Researcher: This site on an OB domain-containing protein from a Candidatus Moranbacteria bacterium mixes acidic side chains, exposed hydrophobic ones and a glycine-rich turn. How can an antibody Fv cover the greasy parts without leaving charges buried and unpaired?

The target sequence is: MDNEYVELKNLEQYIGQQVRISGIVEEIEDHGGILFLNIRDLEFFIRALVIPDKERAFSVAKNIKRGYLVDLLGLVKKSPLSSNDFLCEIEVETLAIISARTRVANIIKIAESE

The starting heavy chain (HC) and light chain (LC) are: VH: QVQLQESGPGLVKPSETLSLTCTVSGGSILSGYEPAGWIRQPPGKGLEWIGSIFYSEYISYNPSLKSRVTISVDTSKNQFSLKMNSMTAADTAVYYCARIPTKLPNRSTGEPGELKAYWGQGTLVTVSS VL: QSALTQPPSVSGAPGQRVAISCTGSSANIGPDTPVHWYQQLPRTAPKLLIYGNDKRPSGVPDRFSGSQSGTSASLVITGLQPEDEADYFCQSNEDGTTYTVFGTGTKVTVL

Modeller: Every structure and binding outcome here comes from computation, not experiment. Numbering is sequential along each chain, and residues without HC or LC belong to the target. Each trial is compared with the template, the best design so far.

Researcher: Take HC L30F+L104S. HC Leu30 grazes target Pro80 and Leu81, and HC Leu104 grazes Asp30. Is binding preserved, improved or reduced?

Modeller: Preserved, in the prediction, so the template stays. HC Phe30 rests on Pro80, while HC Ser104 still only brushes Asp30. Both positions seem peripheral.

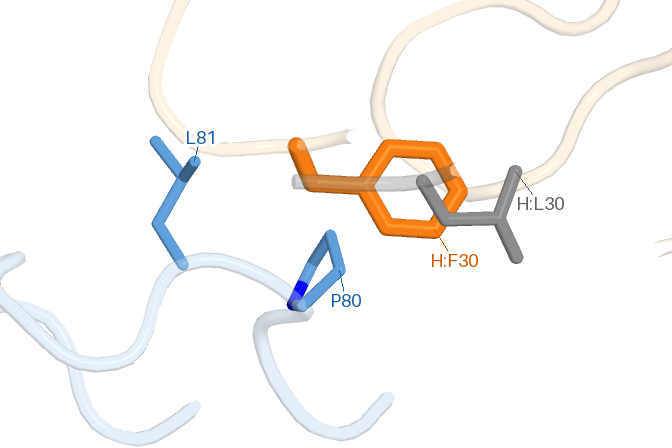
HC L30F near Pro80 and Leu81, with the old side chain gray, the new one orange and target residues blue. These views use one predicted model apiece and draw its polar contacts as dashes; the description keeps to bonds found in a majority of the models.

Researcher: In HC Y33Q+K103S, HC Tyr33 starts out against target His31, Phe36 and Leu81 and hydrogen-bonds to Arg47. HC Lys103 forms a salt bridge with Asp30. Is affinity enhanced?

Modeller: No, predicted affinity is greatly diminished, and no reliable pose emerges. Losing an aromatic anchor and a charge pair together probably explains it, though their shares are unknown.

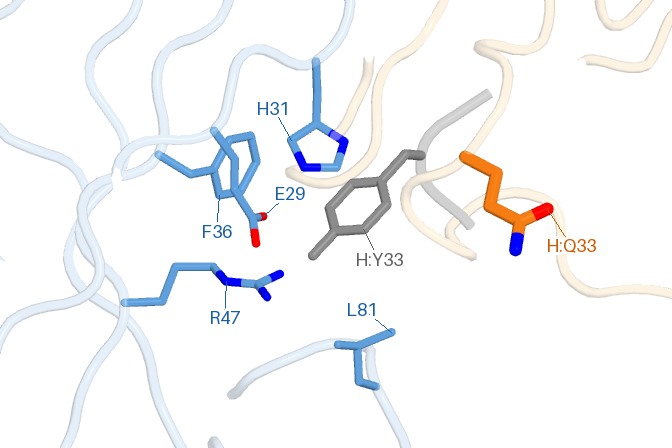
HC Y33Q with target His31, Phe36, Arg47 and Leu81.

Researcher: HC Ser108 just reaches target Glu27, and LC Asn93 has no steady contact. Does HC S108F + LC N93R hurt or help?

Modeller: It helps predicted binding, and this becomes the template. HC Phe108 lies against Glu27, Glu29 and Asn38, with its backbone hydrogen-bonded to Arg47. LC Arg93 forms a salt bridge with Asp30 and covers Gly32 and Gly33. Added surface and a complementary charge could both contribute.

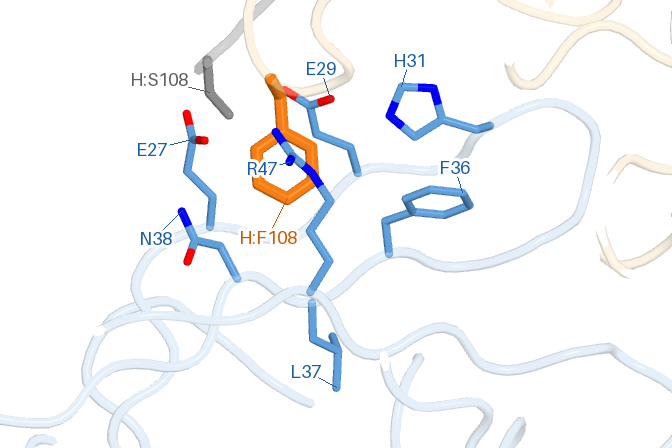
HC S108F with target Glu27, Glu29, Asn38 and Arg47, the old binder laid onto the new pose.

Researcher: HC Gly32 now makes a backbone hydrogen bond with target Pro80. Does HC G32S strengthen or weaken binding?

Modeller: Neither; predicted binding stays about level, and the glycine remains. HC Ser32 only skims Pro80, which suggests that the bond is dispensable.

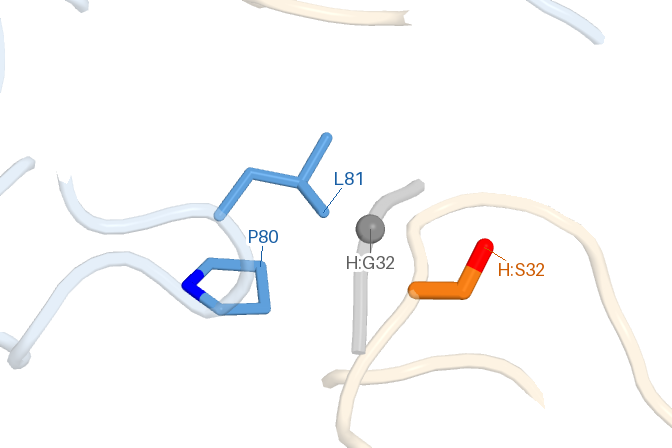
HC G32S beside target Pro80 and Leu81.

Researcher: Neither HC Pro35 nor HC Arg107 holds a steady contact. True or false: HC P35Y+R107L would favor binding.

Modeller: False; it is predicted to disfavor binding. HC Tyr35 packs against target His31 and bonds to its backbone, and the HC Leu107 backbone bonds to Glu29. But HC Tyr33 loses Pro80 and Glu89. Replacing the proline may reshape CDR-H1, or losing a positive charge may matter near so many acids.

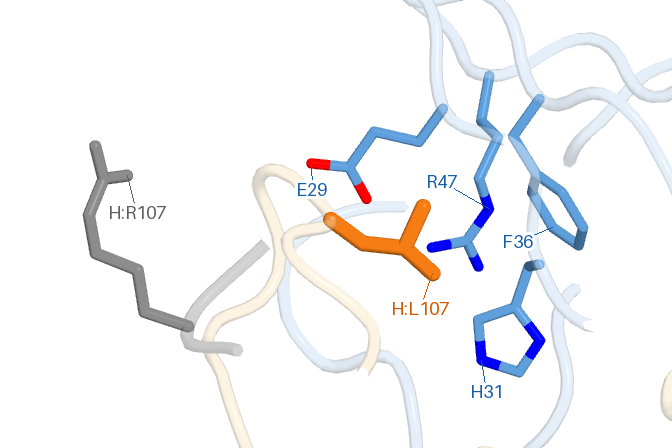
HC R107L with target Glu29, His31, Phe36 and Arg47, the old binder laid onto the new pose.

Researcher: HC Phe54 sits on target Ile34, and LC Arg93 engages Asp30, Gly32 and Gly33. What happens to binding with HC F54Y + LC R93K?

Modeller: The prediction is reduced binding. HC Tyr54 keeps Ile34, but LC Lys93 retains only Gla32's neighbor-free contact, Gly32 alone, with no salt bridge. Arginine's flat guanidinium probably suits this turn better, pairing with the acid while lying over the glycines, although the added hydroxyl could share the blame.

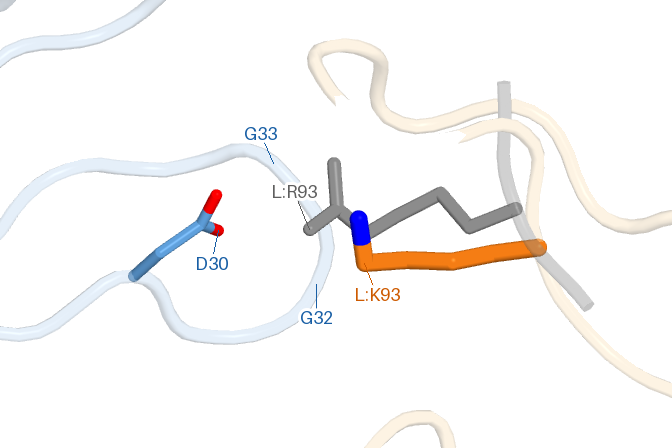
LC R93K with target Asp30, Gly32 and Gly33.

Researcher: HC Leu115 has no lasting target contact. Does HC L115Q raise affinity?

Modeller: No, predicted affinity is comparable, and the edit is not kept. HC Gln115 also stays clear of the target, which probably explains the tolerance.

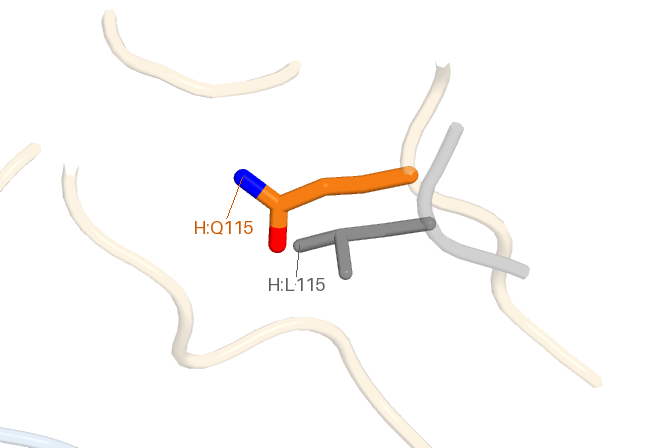
HC L115Q, with no target residue close enough to draw.

Researcher: Does HC L30F alone hurt or help? HC Leu30 currently brushes target Pro80.

Modeller: Neither, as modelled, so the leucine stays. HC Phe30 finds no steady partner, and the larger ring appears to offer nothing at this edge.

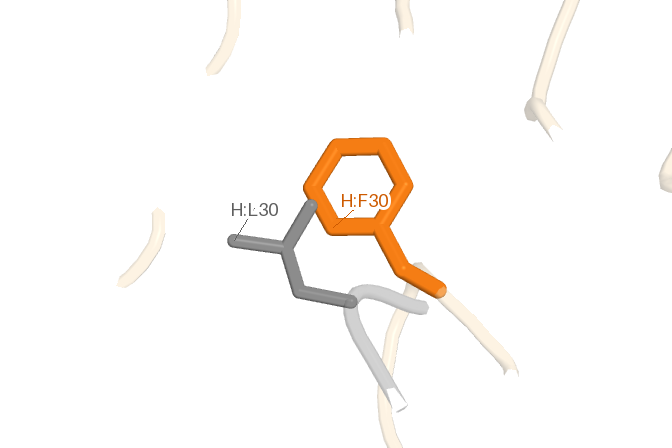
HC L30F, with no target residue near enough to show.

Researcher: HC Ala36 and HC Leu104 both lack steady contacts in the template. Does HC A36W+L104V strengthen or weaken binding?

Modeller: It is predicted to strengthen it, and both edits carry forward. Neither new residue holds a target contact, and HC Tyr55 even loses Ile34 and Phe36, so contacts don't explain the gain. Better internal support for the loops is one possibility.

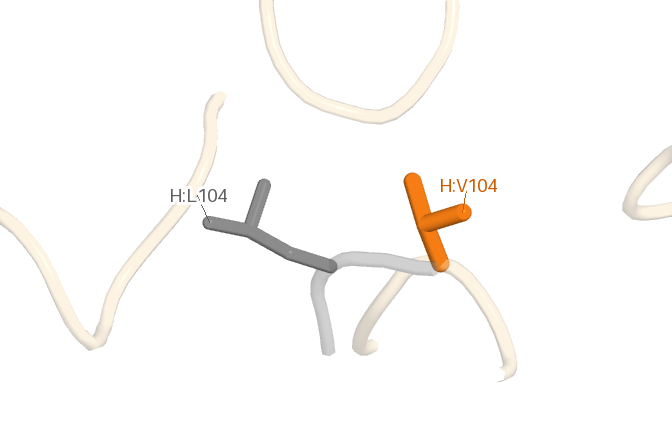
HC L104V, with no target residue within drawing range.

Researcher: HC Thr102 lies against target Gly32, and LC Thr98 against Gly33 and Pro52. True or false: HC T102L + LC T98K would favor binding.

Modeller: False; the prediction strongly disfavors it. HC Leu102 contacts His31 and Gly32, but LC Lys98 keeps only a glancing touch on Pro52, and LC Arg93 loses Gly33. Compact threonines may fit around this turn where longer side chains cannot.

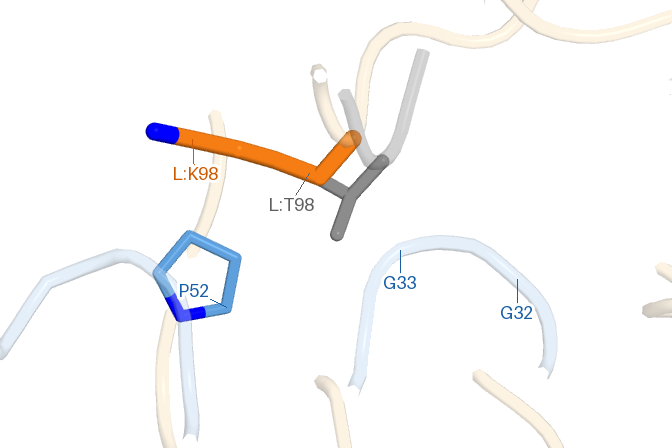
LC T98K with target Gly32, Gly33 and Pro52.

Researcher: HC Tyr55 covers target Leu49 and Pro80 and hydrogen-bonds to Glu89, while HC Lys103 now leans on His31. How does binding fare with HC Y55T+K103R?

Modeller: Predicted binding is reduced. HC Arg103 keeps His31, whereas HC Thr55 merely grazes Lys77 and Glu91. The missing tyrosine is the likelier cause, since threonine is too short to cover the hydrophobic patch and reach the acid.

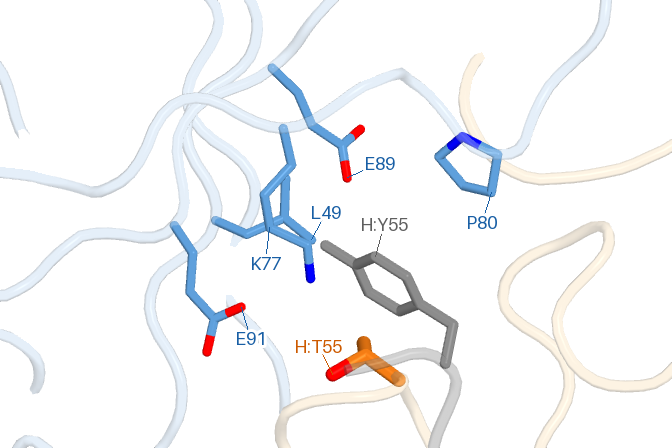
HC Y55T with target Leu49, Lys77, Pro80, Glu89 and Glu91.

Researcher: HC Glu111 only skims target Leu81. Does HC E111K enhance affinity?

Modeller: Yes, predicted affinity is enhanced, giving a new template. HC Lys111 only brushes Ser83, but HC Pro105 now packs against His31 and HC Thr109 hydrogen-bonds to it, in place of the HC Lys103 contact. The charge reversal may suit the acidic surface or resettle CDR-H3.

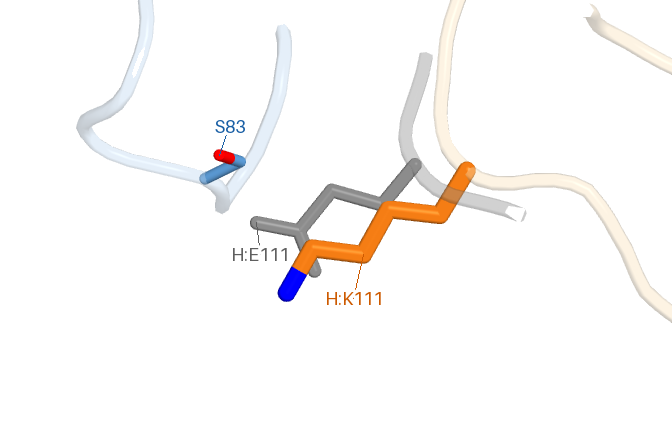
HC E111K near target Ser83.

Researcher: With HC Leu30 grazing target Pro80 and HC Pro105 on His31, does HC L30I+P105K hurt or help?

Modeller: It hurts badly in the prediction. HC Ile30 gains packing and a backbone bond with Ser82, and HC Lys105 a backbone bond with Asp30. However, the pose shifts, and HC Tyr33 loses Leu49, Pro80 and its bond to Glu89. The proline may have been holding CDR-H3 in shape, though either edit could be responsible.

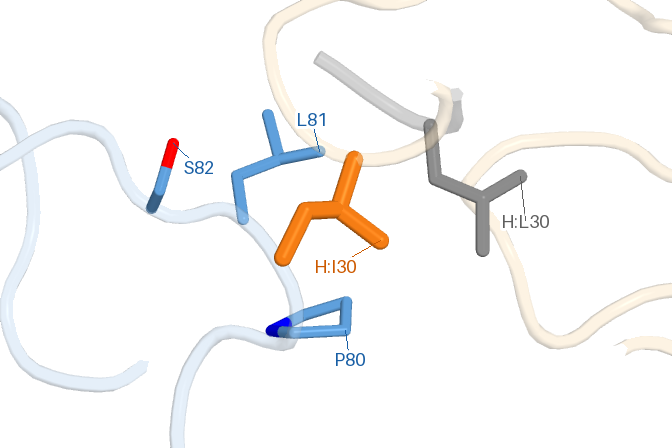
HC L30I with target Pro80, Leu81 and Ser82, the old binder laid onto the new pose.

Researcher: HC Thr102 now hydrogen-bonds to target His31 besides touching Gly32. Does HC T102A strengthen or weaken binding?

Modeller: It is predicted to weaken it. HC Ala102 makes a backbone bond with Gly32 but has no hydroxyl for His31, and HC Lys103 loses a salt bridge with Glu29. Neither alanine nor the earlier leucine is polar, so a small hydrogen-bonding side chain seems to suit this spot.

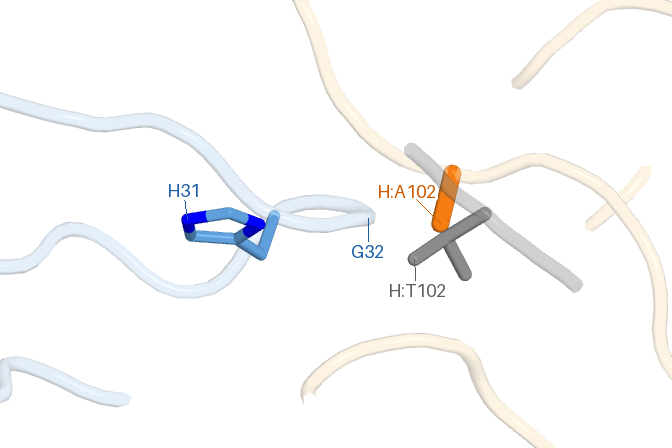
HC T102A with target His31 and Gly32.

Researcher: HC Pro105 rests on target His31, and HC Arg107 lightly touches Asn38, Phe45, Arg47 and Phe86. True or false: HC P105K+R107L would favor binding.

Modeller: False; predicted binding is far weaker. Both new residues contact Glu29, the lysine through a salt bridge, but the bonds from HC Phe108 to Arg47 and HC Thr109 to His31 disappear. Both designs with HC P105K fall sharply, consistent with a structural role for the proline, though that edit never appears alone.

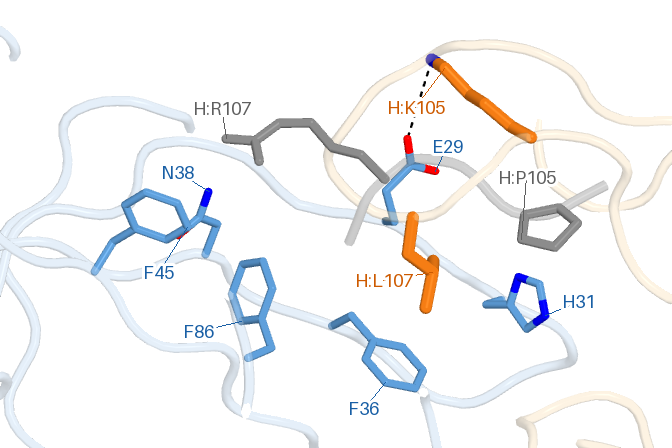
HC P105K+R107L with target Glu29, His31, Asn38, Phe45 and Phe86.

Researcher: HC Pro35 has no steady contact, while HC Lys103 pairs with target Glu29 and bonds to the Asp30 backbone. Is binding preserved, improved or reduced by HC P35Y+K103G?

Modeller: Reduced, according to the prediction. HC Tyr35 bonds to the backbone of His31 and Gly32, but HC Gly103 only skims them. The salt bridge goes, and HC Glu34, Pro105 and Thr109 all lose His31. The tyrosine may crowd the turn, and the glycine may loosen CDR-H3.

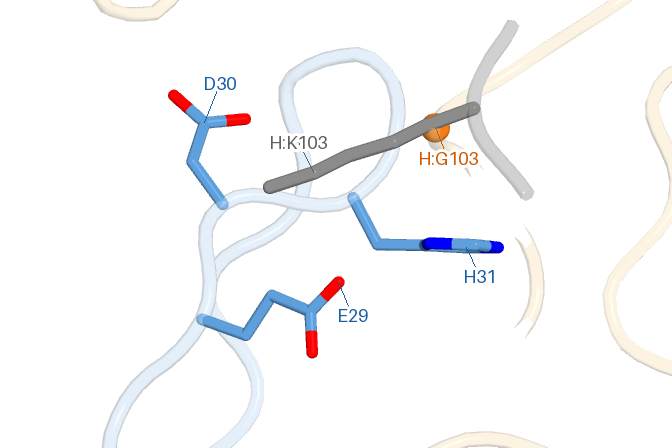
HC K103G with target Glu29, Asp30 and His31.

Researcher: Which design is best overall, and what does this target want?

Modeller: The best carries HC A36W+L104V+S108F+E111K and LC N93R. Its modelled interface is confident, and it is predicted to bind far better than the start.

Its sequences are: VH: QVQLQESGPGLVKPSETLSLTCTVSGGSILSGYEPWGWIRQPPGKGLEWIGSIFYSEYISYNPSLKSRVTISVDTSKNQFSLKMNSMTAADTAVYYCARIPTKVPNRFTGKPGELKAYWGQGTLVTVSS VL: QSALTQPPSVSGAPGQRVAISCTGSSANIGPDTPVHWYQQLPRTAPKLLIYGNDKRPSGVPDRFSGSQSGTSASLVITGLQPEDEADYFCQSREDGTTYTVFGTGTKVTVL

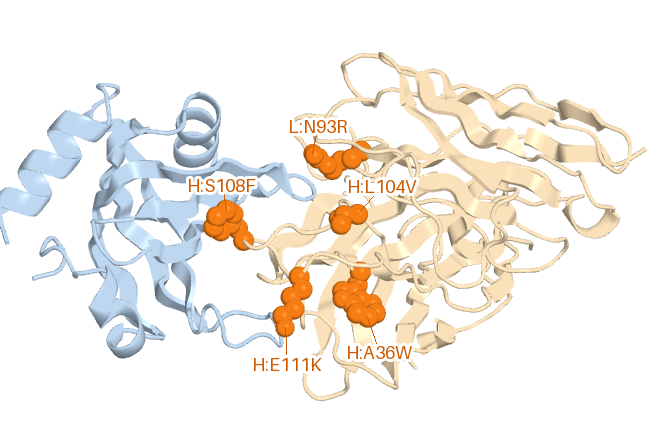
The final complex, with the target pale blue, the binder pale orange and side chains that differ from the start as orange spheres.

Modeller: The predictions favor tyrosines at HC 33 and 55, whose rings cover target Leu49 and Pro80 while also hydrogen-bonding to Glu89. HC Phe54 covers Ile34, HC Tyr58 lies along Ile51 to Asp53, and HC Phe108 spans Glu27 and Asn38.

They also favor positive partners for the acids: LC Arg93 for Asp30 and HC Lys103 for Glu29, with lysine preferred to glutamate at HC 111. The His31 to Gly33 turn suits compact neighbors, namely HC Thr102, Pro105 and Thr109 and LC Thr98.

They argue against shrinking the tyrosines, crowding that turn, or replacing HC Pro35, Pro105 or Arg107, though much of this rests on paired edits. Above all, avoid gaining a new contact at the cost of the bonds already holding His31, Arg47 and Glu89.